Designing a minibinder against a mycobacterial thioesterase

The target is a thioesterase from Mycobacteriaceae, possibly a single domain of the enzyme. Its binding site combines an exposed strand edge with neighbouring helices and loops.

Target sequence: MPWAAYRFVRDVVPSAEEGHLHNLKIAAVLFDARNAYVTEEVGIGWEPLRASGRGLIMRRLEIDFENEVPAGVALKVGVRAAARSRKAMIFDEAIWQVDPPVAVAVARSVHLVVHVGAPGAIELPEDVVERFEAYEGRRLTGPG

Starting binder, 63 residues: MKEKMIIEQDEDELNDSFDSKISTDIVRFIDEDGEEDTFEILINDDGILMVFDPDDGEFIEVN

Every structure and binding outcome here comes from computation, not experiment. Each mutant is built on and compared with the baseline, the best design so far. Edited residues always belong to the binder, and the residues they touch belong to the target.

1. Problem: State how E3P/M5I/L49V alters the predicted interaction. Binder Glu3 hydrogen-bonds to target His20, Asn23 and Phe65; Met5, in the first strand, lies against Ala27, Ile63 and Phe65; Leu49 touches Ala27, Ala28 and Phe31. Solution: The predicted interaction is enhanced, and this mutant becomes the baseline. Pro3 keeps only the backbone bond to Phe65 but also rests against that residue, Ile5 trades Ala27 for Asn23, and Val49 retains Ala28 and Phe31. Beta-branched isoleucine and valine may suit their strands, and proline may stiffen its loop, though no single edit can be credited.

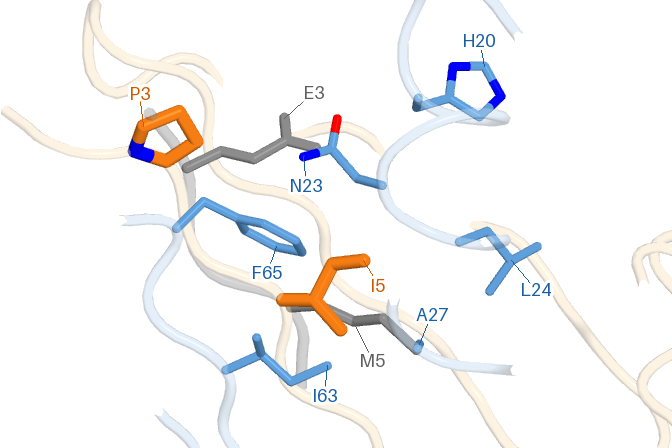
M5I and E3P near target His20, Asn23, Ile63 and Phe65, with old side chains gray, new ones orange and target residues blue. Throughout, dashed lines are the polar contacts of just the one model drawn; the description keeps to bonds found in a majority of the models.

2. Problem: Is I5Y/I43Y/V51M a help, a hindrance or neither? These binder strand residues all reach the target: Ile5 at Asn23, Ile63 and Phe65, Ile43 at Phe31, and Val51 at Leu24. Solution: A large hindrance to predicted binding. Tyr5 adds Leu24 and Ala27, while the other two keep their partners. Binder Pro3 stops packing against Phe65, so the added bulk may disturb the fit.

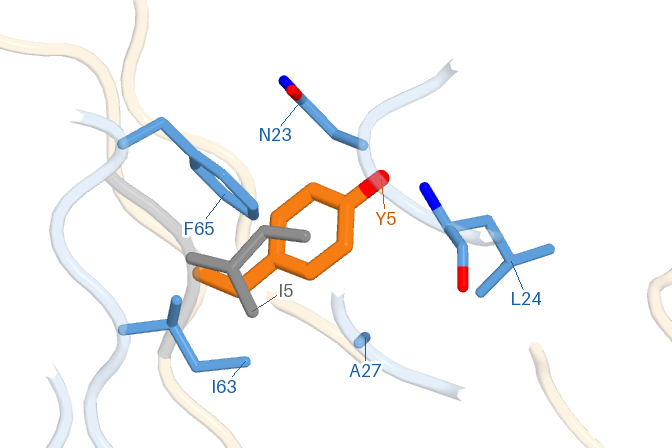
I5Y among target Asn23, Leu24, Ala27, Ile63 and Phe65.

3. Problem: What happens to affinity with K2L/F29L/D37Q? Binder Lys2, in the opening loop, forms a salt bridge with target Glu66; Phe29 rests on His20 and Asn23; Asp37 grazes His20. Solution: Predicted affinity falls. Leu2 only brushes Phe65 and Glu66, while Leu29 and Gln37 keep the old contacts. The missing charge pair is a plausible cause.

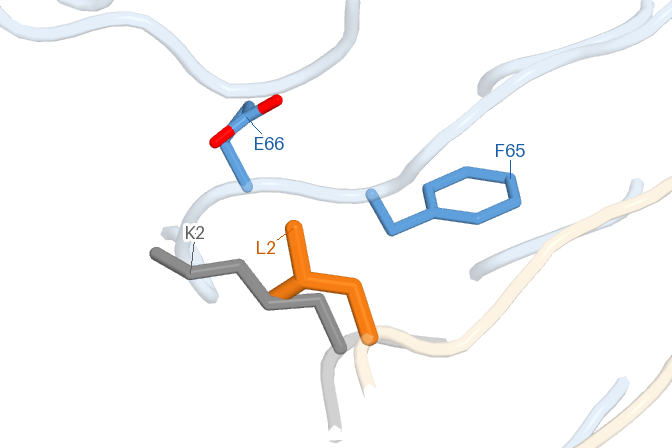
K2L beside target Phe65 and Glu66.

4. Problem: Does binding go down after L14M/E58K/V62L? In the binder's helix, Leu14 meets target Ile57, Leu112 and Val114. Glu58 has no lasting partner, and Val62, near the chain's end, touches Leu24 and Lys25. Solution: Yes, modelled binding goes down. Met14 adds Arg59, Lys58 stays unengaged, and Leu62 keeps both partners. These contacts do not explain the decline.

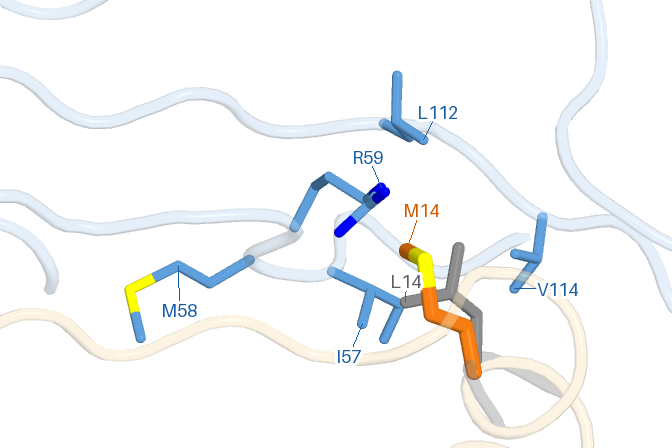
L14M near target Ile57, Arg59, Leu112 and Val114.

5. Problem: Is E8Q/K21Y likely to make the binder stickier? Binder Glu8, in the first strand, forms salt bridges with target Arg59 and Arg60, and loop residue Lys21 lies against the like-charged Arg50. Solution: No, it is predicted to be less sticky. Gln8 touches both arginines and hydrogen-bonds to Arg60, while Tyr21 finds no stable contact. Losing the acid may cost more than relieving the repulsion gains.

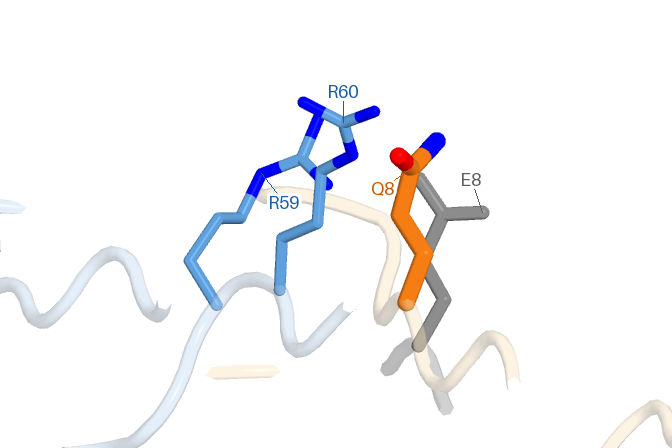
E8Q beside target Arg59 and Arg60.

6. Problem: Would you regret ordering P3D/F18K/I43Y, binding-wise? Binder Pro3 touches target Phe65, and Ile43 touches Phe31. Phe18, on the helix, nestles among Arg50, Gly53, Arg54, Gly55, Val114 and Val116. Solution: Probably; predicted binding gets far worse. Asp3 holds on to Phe65, but neither Lys18 nor Tyr43 keeps a steady contact. A charged, flexible lysine is likely a poor replacement for a closely surrounded aromatic ring.

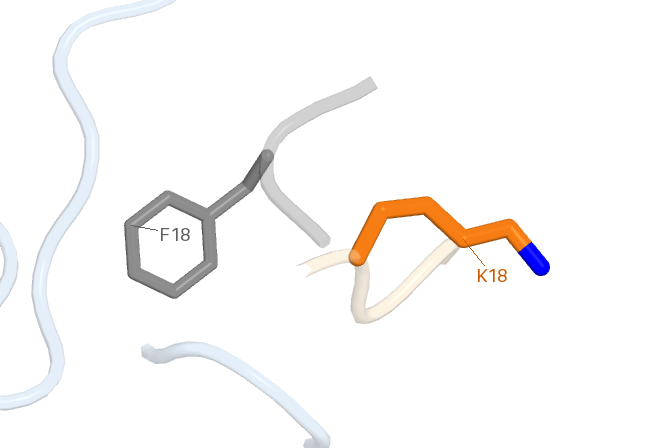
F18K, with the old binder laid onto the new pose and no target residue close enough to draw.

7. Problem: State how K4L/E11Y/F18V alters the predicted interaction. Binder Lys4 pairs with target Glu62 and Asp64, helix residue Glu11 leans on Arg59, and Phe18 occupies its pocket between Arg50 and Val116. Solution: The predicted interaction is greatly diminished. No reliable pose emerges, so new contacts cannot be read. Removing the salt bridges and shrinking the aromatic side chain could both contribute.

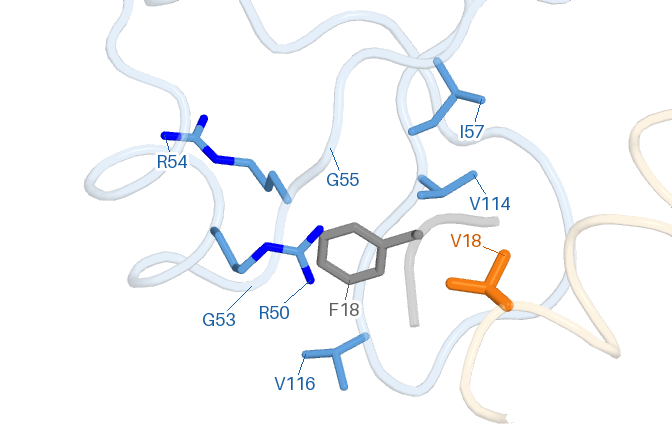
F18V laid onto the earlier design's pose, near target Arg50, Gly55, Ile57, Val114 and Val116.

8. Problem: What is your verdict on D46N/V62L: help, hindrance or neither? Binder loop residue Asp46 makes a backbone hydrogen bond to target Asn35, and Val62 touches Leu24 and Lys25. Solution: A hindrance to computed binding. Asn46 disengages, and Leu62 retains only Leu24. Either edit could be responsible, although V62L is shared with mutant 4.

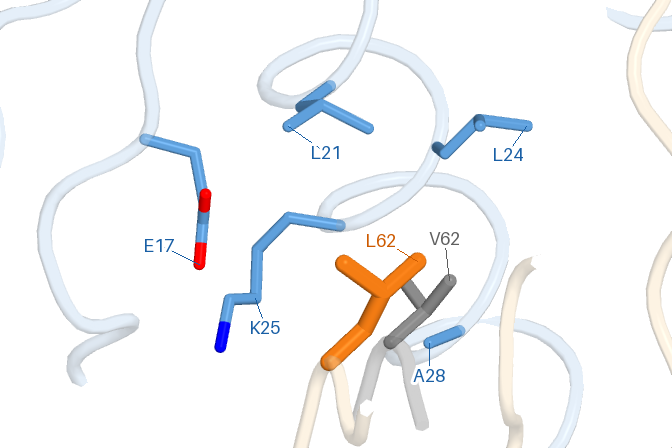
V62L near target Leu21, Leu24, Lys25 and Ala28.

9. Problem: What happens to affinity when D19L/K21F/F29D is introduced? Binder Asp19 skims target Arg50, Lys21 lies against it, and Phe29, in the second strand, covers His20 and Asn23. Solution: Predicted affinity falls sharply. All three replacements make only glancing contact, and binder Phe18 loses its backbone bond to Arg50. A small, charged aspartate probably cannot supply the ring's packing at position 29.

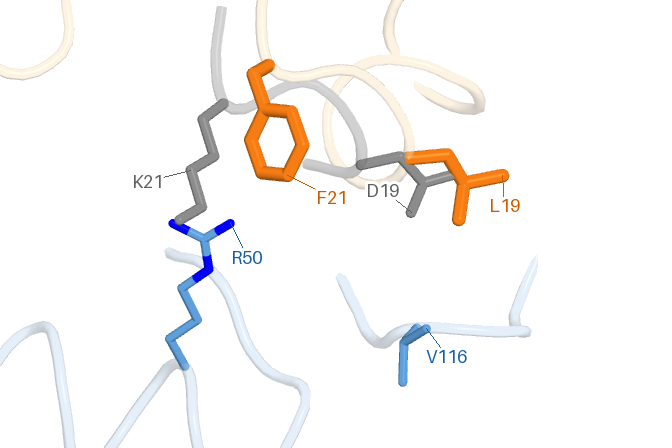
K21F and D19L near target Arg50 and Val116, with the old binder laid onto the new pose.

10. Problem: After E11W/D37G, does binding go down? Binder Glu11 rests on target Arg59, and Asp37, in the third strand, just reaches His20. Solution: Yes, predicted binding goes far down, and the binder cannot be placed with confidence. Tryptophan might crowd the helix's contact surface, or glycine might loosen the strand, but there are no contacts to judge by.

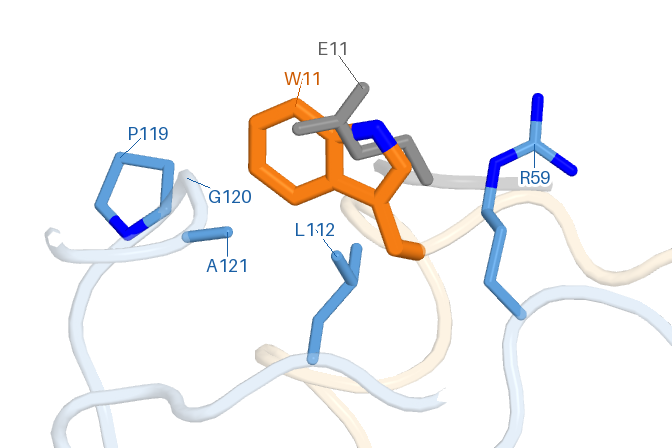
E11W near target Arg59, Leu112, Pro119 and Gly120.

11. Problem: Is F39Y/V62L likely to make the binder stickier? Binder Phe39, in the third strand, lies on target His20 and Leu24, while Val62 meets Leu24 and Lys25. Solution: No, it is expected to be less sticky. Tyr39 keeps its partners and adds a hydrogen bond to His20, while Leu62 loses Lys25. V62L has now accompanied three declines, suggesting that leucine fits poorly here, though it is not tested alone.

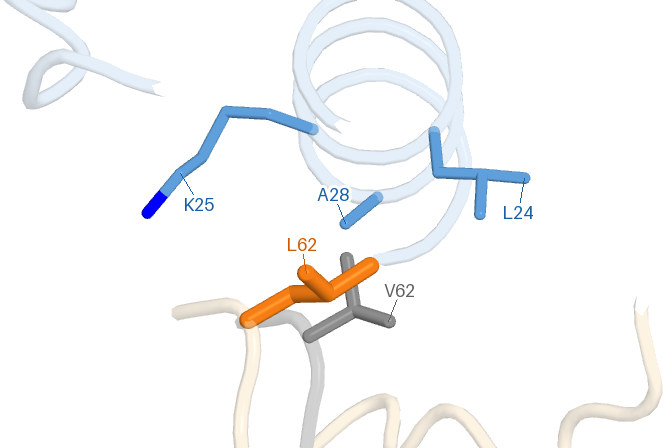
V62L beside target Leu24, Lys25 and Ala28.

12. Problem: Is I6W/E8K/D37R an order you would regret? Binder Ile6 touches target Glu62, Glu8 pairs with Arg59 and Arg60, and Asp37 grazes His20. Solution: Probably; modelled binding gets much worse, with no trustworthy pose. Lys8 would face two arginines, so repulsion is a reasonable guess, though the other edits may contribute.

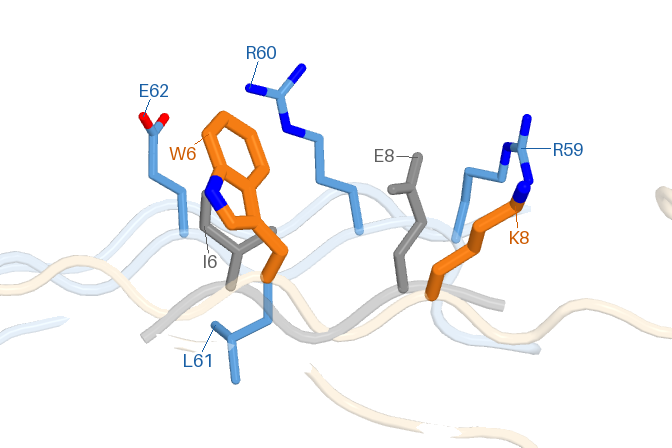
I6W and E8K along target Arg59, Arg60, Leu61 and Glu62.

13. Problem: State how K4M/I7L, in the first strand, alters the predicted interaction. Binder Lys4 forms salt bridges with target Glu62 and Asp64, and Ile7 fits against Phe31, Met58 and Leu61. Solution: The predicted interaction is strongly diminished. Met4 merely touches Asp64, and Leu7 keeps the backbone bond to Leu61 but packs against Met58 alone. Lost charge pairing, as in mutant 7, and altered side-chain shape may both matter.

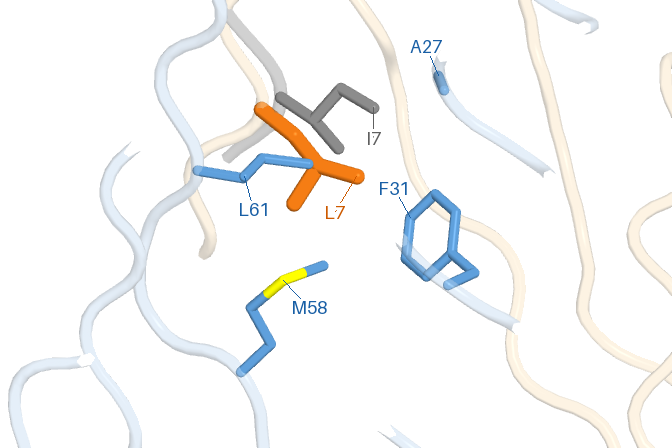
I7L among target Ala27, Phe31, Met58 and Leu61.

14. Problem: Is L14M/G47A a help, a hindrance or neither? Binder Leu14 contacts target Ile57, Leu112 and Val114, and Gly47, in the fourth strand, scarcely reaches Phe31 and Asn35. Solution: A help to predicted binding, and this mutant becomes the baseline. Ala47 settles against Phe31, Asp32 and Asn35, Met14 trades Val114 for Arg59, and binder Lys21 gains a salt bridge with target Glu47. Since L14M also appears in the weaker mutant 4, alanine's methyl filling a gap is an appealing but unproven explanation.

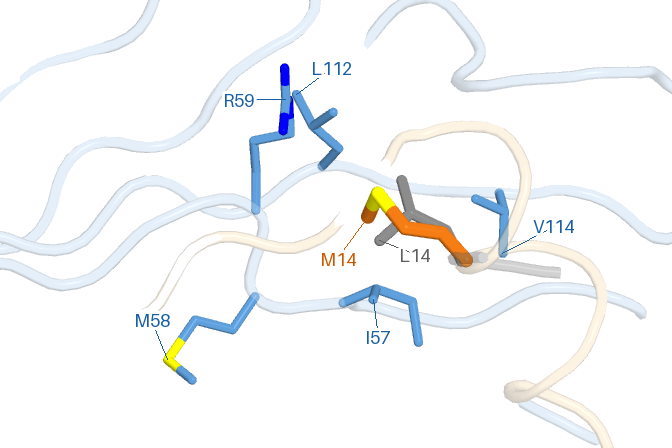
L14M beside target Ile57, Met58, Arg59, Leu112 and Val114.

15. Problem: What happens to affinity with Q9L/N15R? Binder Gln9 bonds through its backbone to target Arg59. Helix residue Asn15 touches Val114 and hydrogen-bonds to the backbone of Ala118 and Gly120. Solution: Predicted affinity rises, and both edits join the baseline. Leu9 preserves the backbone bonds, while Arg15 bonds to the backbone of His115 as well as Ala118 and Gly120. Arginine's reach and several donors may suit these carbonyls, although Q9L could share the credit.

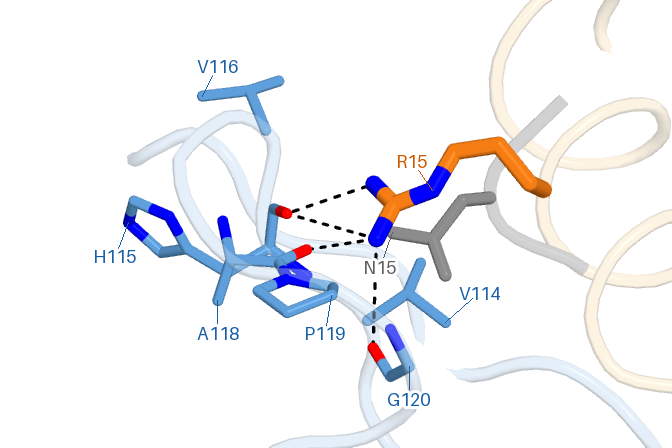
N15R near target Val114, His115, Ala118 and Gly120.

16. Problem: Does binding go down after M14D/S17L? In the binder's helix, Met14 lies on target Ile57, Arg59 and Leu112, and Ser17 brushes Ile57. Solution: Yes, computed binding goes down steeply. Neither new residue holds a contact, and binder Arg15 loses its bonds to His115 and Ala118. Placing a charge against a largely nonpolar patch probably displaces the helix.

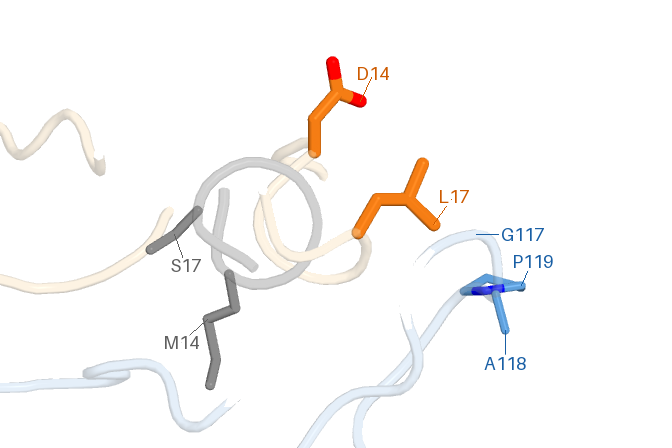
M14D and S17L near target Gly117, Ala118 and Pro119, with the old binder laid onto the new pose.

17. Problem: Is S17L/F29Y likely to make the binder stickier? Binder Ser17 lightly touches target Ile57, and Phe29 rests on His20 and Asn23. Solution: No, it is predicted to be far less sticky. Leu17 only skims Arg50 and Ile57, Tyr29 loses His20, and binder Asp45 loses backbone bonds to target Asn35 and Trp46. Both edited positions figure in earlier declines, so either may be at fault.

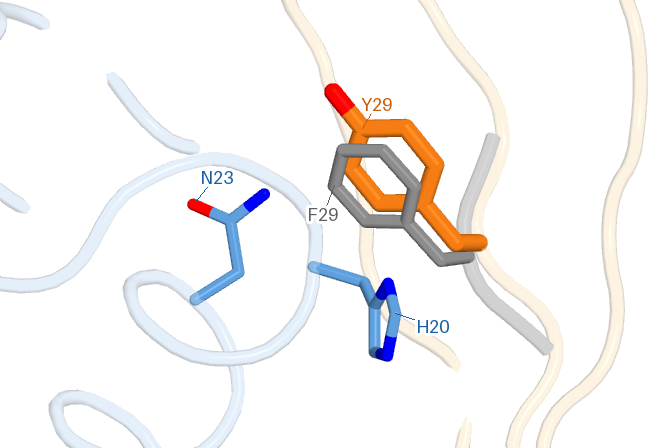
F29Y beside target His20 and Asn23.

The best design overall is mutant 15, which carries E3P/M5I/Q9L/L14M/N15R/G47A/L49V. It has a confidently modelled interface and is predicted to bind far better than the starting binder.

Final sequence: MKPKIIIELDEDEMRDSFDSKISTDIVRFIDEDGEEDTFEILINDDAIVMVFDPDDGEFIEVN

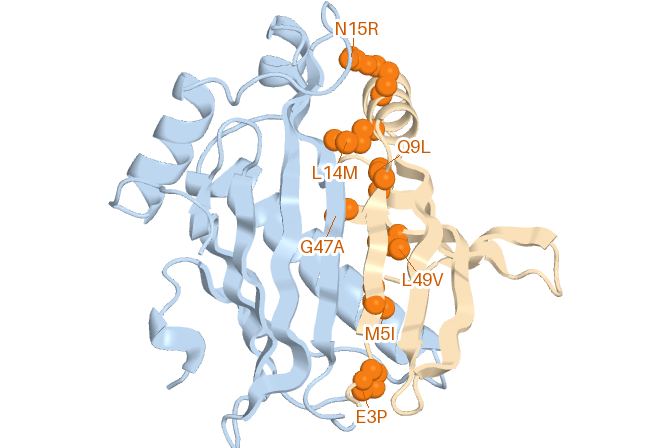
The final complex, with the target pale blue, the binder pale orange and side chains that differ from the start as orange spheres.

What this target wants from a binder must be inferred from grouped edits. The predictions favor a binder strand whose backbone pairs with target Arg59, Leu61, Ile63 and Phe65, with proline at binder position 3 and isoleucine at 5 and 7. They also favor complementary charges, with binder Lys2, Lys4 and Glu8 facing target Glu66, Asp64 and Arg60, respectively.

On the binder's helix, they favor a nonpolar residue at 14, a long hydrogen-bond donor at 15 and phenylalanine at 18. Against the target's helix, they favor binder Phe29 and Phe39 with the compact nonpolar Ile43, Ala47, Val49, Val51 and Val62. Changes to avoid, by these predictions, include removing or reversing the paired charges, placing a charge at 14 or 18, replacing Phe29, adding bulky aromatics at 5, 11 or 43, and putting leucine at 17 or 62.